# A helical minibinder against adenylate kinase

The starting design is a 67-residue minibinder that lays its first helix across adenylate kinase from Actinomycetes.

Target sequence: MIYLIGGPPRVGKSTLAWMLLDRAGLPGCPTDALVSMLQRAAPEHGVRHGTHPDKAVPAQPFLIEFIRASAEALDDSDPEDGYVIEGDIVTPAAATAAAGLGLPLASVFLGNAKLTPEHLRTAPDWLEGADDTTYREIATWVRDQSTALREACAVSGHVYIELGTGDTQGLERAYSTLVEWT

Starting design: SETLALVPLFAKVQQLLARFSREERRGGFSSEQQEEFEEIVEAFENNHDLDEVYELMQEFIERFLRR

This is the structural model for those sequences.
Amino acid sequence: MIYLIGGPPRVGKSTLAWMLLDRAGLPGCPTDALVSMLQRAAPEHGVRHGTHPDKAVPAQPFLIEFIRASAEALDDSDPEDGYVIEGDIVTPAAATAAAGLGLPLASVFLGNAKLTPEHLRTAPDWLEGADDTTYREIATWVRDQSTALREACAVSGHVYIELGTGDTQGLERAYSTLVEWT
Amino acid sequence: SETLALVPLFAKVQQLLARFSREERRGGFSSEQQEEFEEIVEAFENNHDLDEVYELMQEFIERFLRR
Repeated sequence: MIYLIGGPPRVGKSTLAWMLLDRAGLPGCPTDALVSMLQRAAPEHGVRHGTHPDKAVPAQPFLIEFIRASAEALDDSDPEDGYVIEGDIVTPAAATAAAGLGLPLASVFLGNAKLTPEHLRTAPDWLEGADDTTYREIATWVRDQSTALREACAVSGHVYIELGTGDTQGLERAYSTLVEWT
Repeated sequence: SETLALVPLFAKVQQLLARFSREERRGGFSSEQQEEFEEIVEAFENNHDLDEVYELMQEFIERFLRR
């Protein structure tokens, strides 16, 4: 099974990926590794890091091929073999396209439509040392992306889970959605 | 495209790296295998020439797939 985790930054994707590794022994890759490889090896394709609106569009052919190849590399003799792919370029459109290829997928999309700059300040991460304007801009971008993602999931039939700060029950629902996938 | 052909090799190497990390915790790799593994990881992270990265990926995969 390939497990897809989508959503904007700072909404709990890496925490869920860690839960899958720790509890289910499911290894994974952040799509940031794919983006880094493409940005360095083939920058002409426009696949690059950042918070820009068209990030996922140029990445989609490479992401679908990554999903396909990851599924092919699974051990067919082990029904519990699986691989986690998580990142902000994992979109409902990409998951739909990959499912249309007949790939064995489970997917969940995480968002926080109420994320605040104050929440970001409690765990700055890559925002360490940024000014107040940057925190506000990132929080706004994550809220707007989360709202758009929720709507896209509703239209396409993908699972969206709204995660507030410290929402351990929401993370447990996301985990169960993936590991109980039928 | 030629770039798209790198993605299947990237996927195979990423899954081998995940298996290696599990086996390393169990003491499954020799010192020489661990050095080769770290060289491949460094090649991915440091953006070596595309042809070099491709050849390193293929060689690493062949050694592990033959086991």

Binder residues L6, V7, F10 and A11 cover a nonpolar target patch formed by A33, L34, M37, F66 and A69. Farther along the helix, Q15 sits against target A73 and Y83, and R19 forms a salt bridge with target D81. All structures and binding outcomes here come from computation, not measurement.

## Q15→V

Q15→V raises predicted affinity by a large margin. Glutamine hydrogen-bonds to the backbone of target S70 and rests on A73 and Y83. Valine gives up the bond but packs against all three, suggesting that this spot suits a compact nonpolar group. Binder R22 also gains contact with target L21 and G25. This variant becomes the working design.

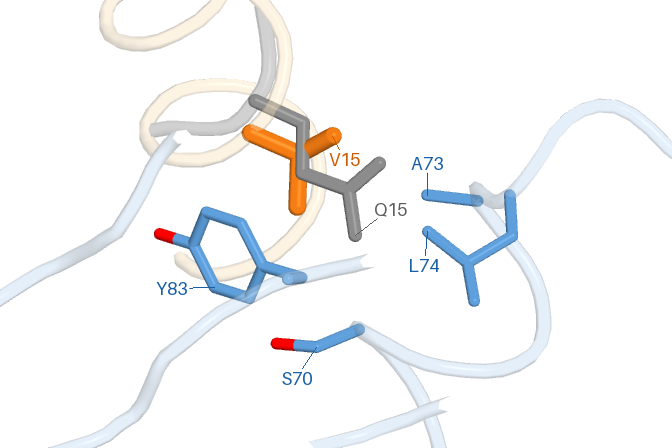
Q15→V beside target S70, A73, L74 and Y83, with the old side chain gray, the new one orange and target residues blue. Here and below, any dashes link polar atoms that lie close in one sampled model; some don't hold up in repeat predictions, and the text doesn't count them.

## R25→V

Given R25→V, the model expects diminished binding. Arginine lies against target L21, whereas valine only grazes W18. The shorter side chain probably cannot span the gap, and R25 stays.

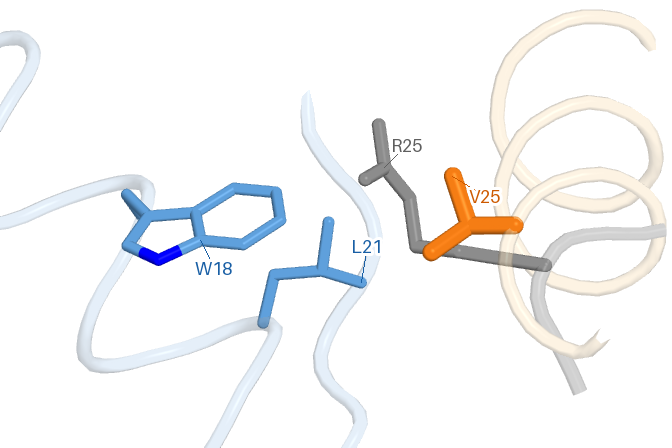
R25→V with target W18 and L21.

## L4→M

The L4→M variant is predicted to bind about as well as the working design. Methionine keeps leucine's contacts with target F62 and E65 and extends to P61. The extra reach brings no clear benefit, so the edit is set aside.

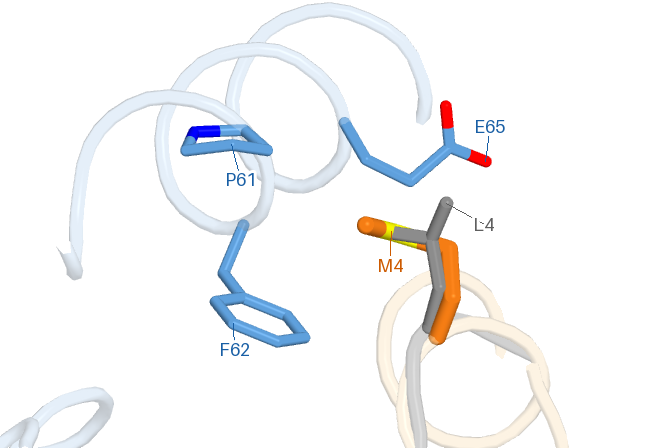
L4→M with target P61, F62 and E65.

## H48→I

With H48→I, predicted binding is worse. Histidine, in a binder loop, both touches and hydrogen-bonds to target R40. Isoleucine keeps the contact but has no polar atoms to offer the arginine, which likely explains the loss. H48 stays.

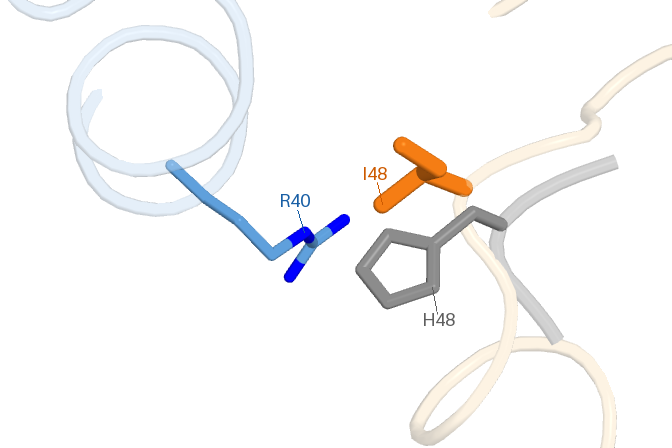
H48→I with target R40.

## R22→E

R22→E lowers predicted affinity. Arginine lies along target L21, G25 and P27 and hydrogen-bonds to the G25 backbone. Glutamate, shorter and unable to donate that bond, just brushes L21, and binder R25 loses L21 as well. Reach and a donor both appear useful, so R22 is retained.

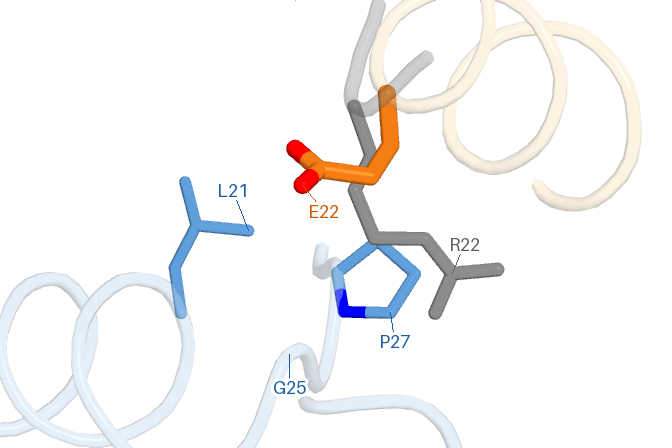
R22→E with target L21, G25 and P27.

## F10→L

The model expects improved binding from F10→L. Both side chains touch target A33, L34, M37 and F66, but with leucine, binder L6, V7 and A11 gain contact with M37, L34 and S70, respectively. The smaller residue may let the helix settle better, although T3 loses target H45 and Q14 loses F66. The edit joins the working design.

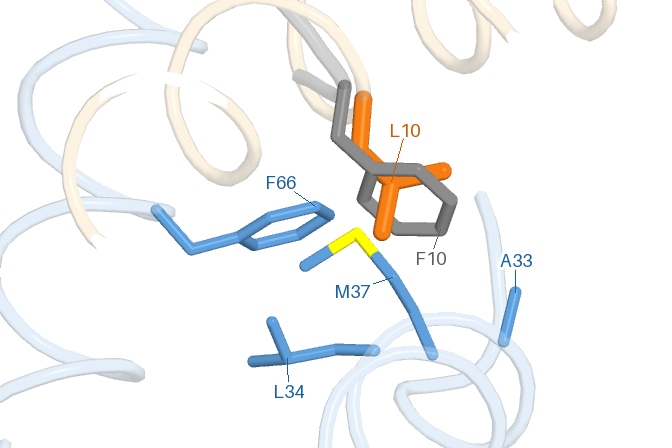
F10→L with target A33, L34, M37 and F66.

## L4→M with L10 in place

Built on the updated working design, the L4→M variant is the stronger predicted binder. Leucine 4 now touches only target F62, and methionine adds P61 and E65. It may help more than before because it recovers an E65 contact that leucine no longer makes, showing how an edit can depend on its background. M4 is carried forward.

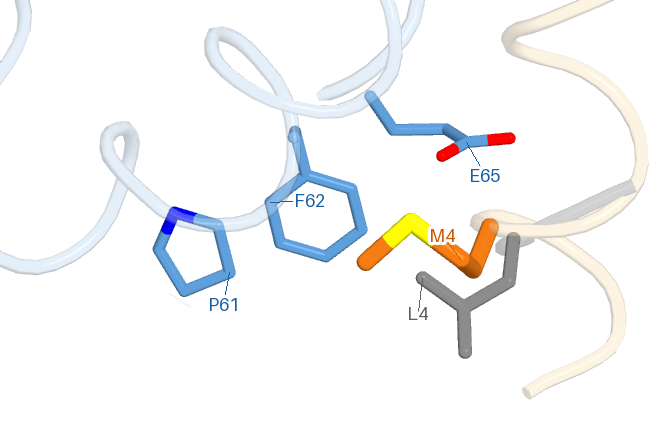
L4→M with target P61, F62 and E65.

## P8→R

With P8→R, modelled binding is far worse. Proline rests on target E65. Arginine forms a salt bridge there and reaches A69, but also brings its positive charge close to target R68. Repulsion, or a change in helix shape without proline, may outweigh the new pairing. P8 stays.

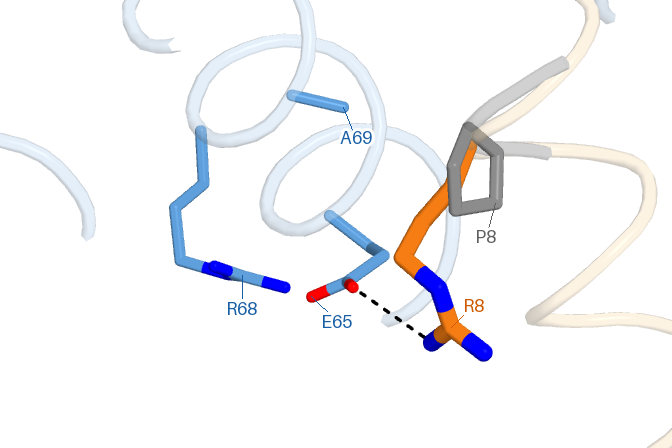
P8→R with target E65, R68 and A69.

## T3→V

T3→V leaves predicted affinity essentially unchanged. Threonine touches target A42, and the similarly sized valine adds M37, L38 and F62. Binder V7 meanwhile loses F62, so the packing may be partly redistributed. The working design keeps T3.

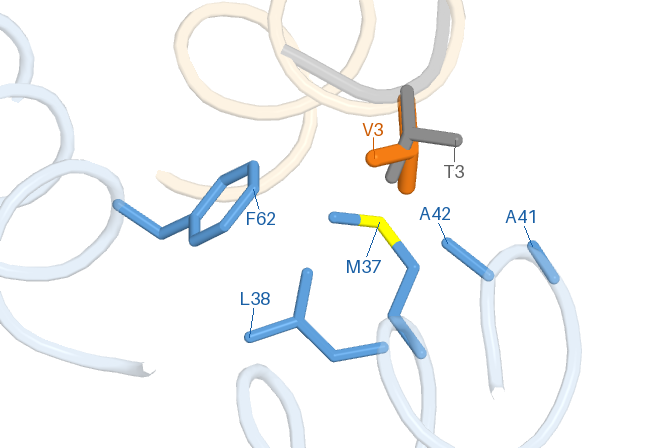
T3→V with target M37, L38, A41, A42 and F62.

## R19→W

Given R19→W, the model expects about the same binding. Arginine pairs with target D81 and hydrogen-bonds to the A73 backbone. Tryptophan instead packs against P27, L74 and S77 and hydrogen-bonds to D81, while binder R22 takes up the salt bridge. The exchange appears even, and R19 remains.

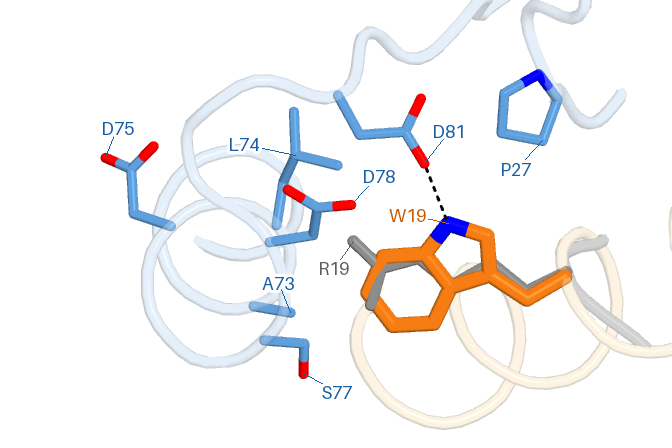
R19→W with target P27, A73, L74, D75, S77, D78 and D81.

## L6→Q

The L6→Q variant is a weaker predicted binder than the working design. Both residues touch target M37, but a polar amide is probably a poorer partner for methionine than leucine is. The salt bridge from binder R19 to target D81 also disappears. L6 is retained.

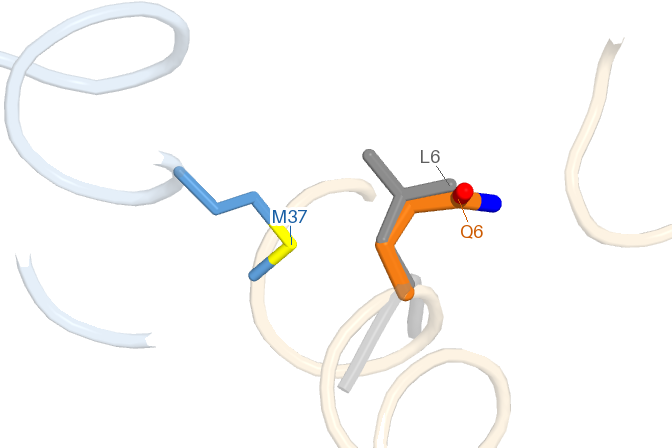
L6→Q with target M37.

## Q14→Y

With Q14→Y, predicted binding is much worse. Glutamine packs against target C29 and F66, and its backbone hydrogen-bonds to Y83. Tyrosine keeps C29 and reaches A33 but loses F66 and the bond. Since a backbone interaction is lost, the bulky ring may be displacing the helix. Q14 stays.

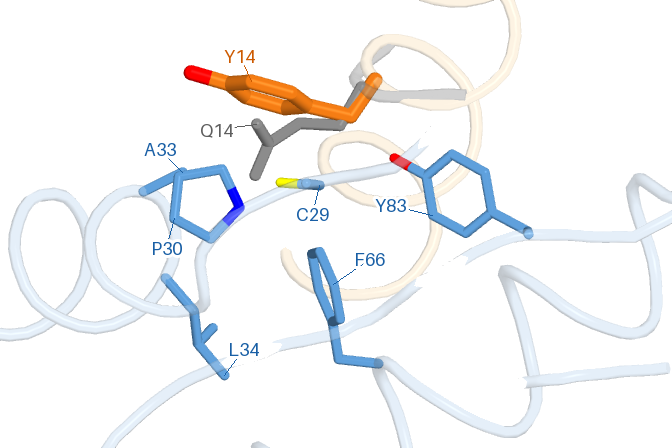
Q14→Y with target C29, P30, A33, L34, F66 and Y83.

## L50→K

L50→K sharply lowers predicted affinity. Neither side chain at this position in the binder's third helix makes lasting contact with the target, so the contacts do not explain the result. Leucine may support the binder's own fold, and it is kept.

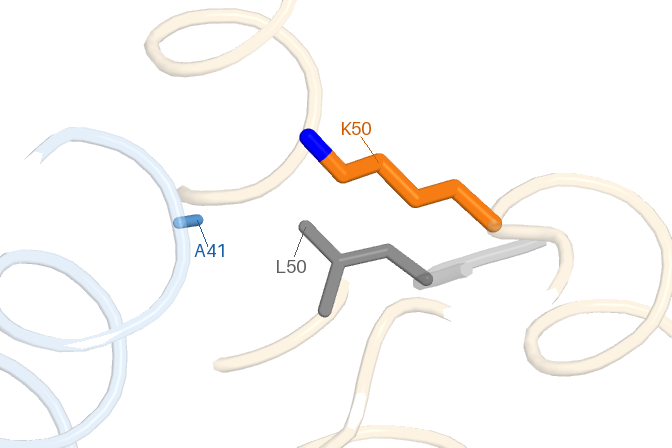
L50→K near target A41, with the old binder laid onto the new pose.

## L50→F

The model expects diminished binding from L50→F. Unlike leucine, phenylalanine reaches target M37, but binder N47 loses its hydrogen bond to target R40. Together with the lysine variant, this suggests that both nonpolar character and leucine's size matter here. L50 stays.

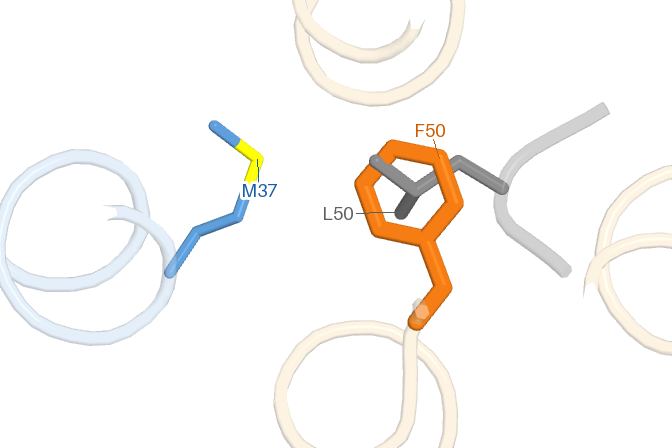
L50→F near target M37, with the old binder laid onto the new pose.

## L6→H

The L6→H variant is predicted to be far weaker than the working design. Histidine still touches target M37, but binder L10 loses L34, Q14 loses its bond to Y83, and A18 loses G28. As with glutamine, a polar residue seems to suit M37 poorly and unsettle the helix. L6 is retained.

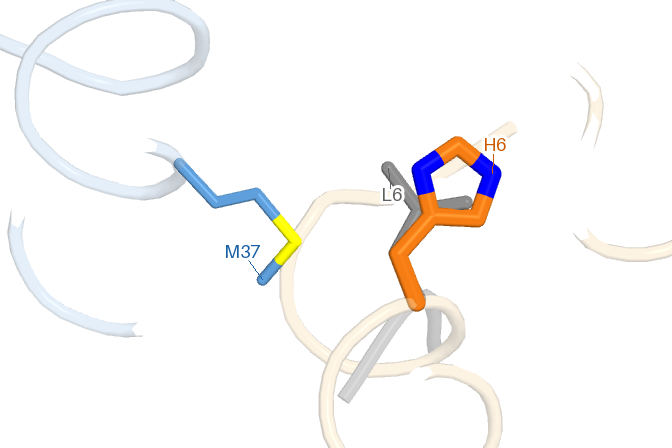
L6→H with target M37.

## A18→F

With A18→F, modelled binding is far worse. Alanine fits against target P27 and G28, while phenylalanine shifts to G28 and C29. Binder R25 and N47 also lose their polar links to target D22 and R40. The helix probably passes too close to the target here to admit a ring, and A18 stays.

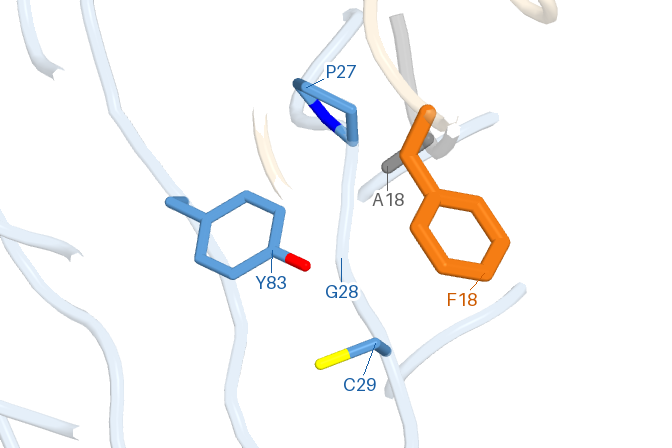
A18→F with target P27, G28, C29 and Y83.

## The final design

The best design overall carries L4→M/F10→L/Q15→V. It is predicted to bind far better than the starting design, and its interface is modelled with confidence.

Final design: SETMALVPLLAKVQVLLARFSREERRGGFSSEQQEEFEEIVEAFENNHDLDEVYELMQEFIERFLRR

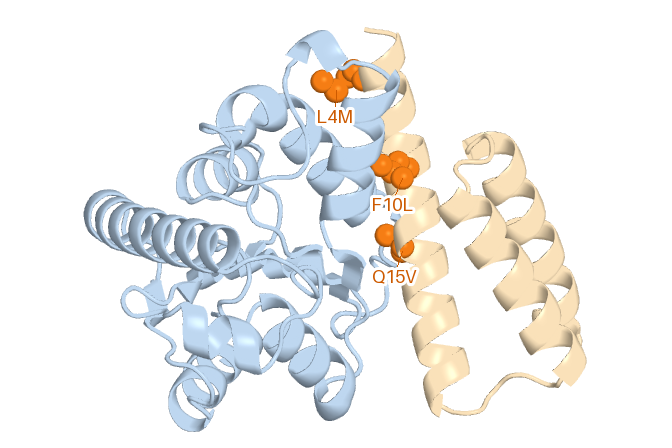
The final complex, with the target pale blue, the binder pale orange and the side chains that differ from the start as orange spheres.

## What this target wants from a binder

The predictions favor a helix with a closely fitting, largely aliphatic face. Binder L6, V7, L10 and A11 cover the target patch around L34, M37 and F66, and V15 fits against S70, A73 and Y83. Methionine at position 4 helps once L10 is present. Position 14 does better with glutamine than tyrosine, and position 18 with small alanine than phenylalanine.

At the edges, the predictions favor long arginines at binder positions 22 and 25, near target L21, and a hydrogen-bonding partner for target R40 in the loop around positions 47 and 48. Position 3 tolerates valine and position 19 tryptophan, without a clear gain.

The changes to avoid are polar residues at binder position 6, aromatic bulk at 10, 14 or 18, arginine in place of P8 near target R68, and lysine or phenylalanine in place of L50. An added contact alone does not ensure better predicted binding.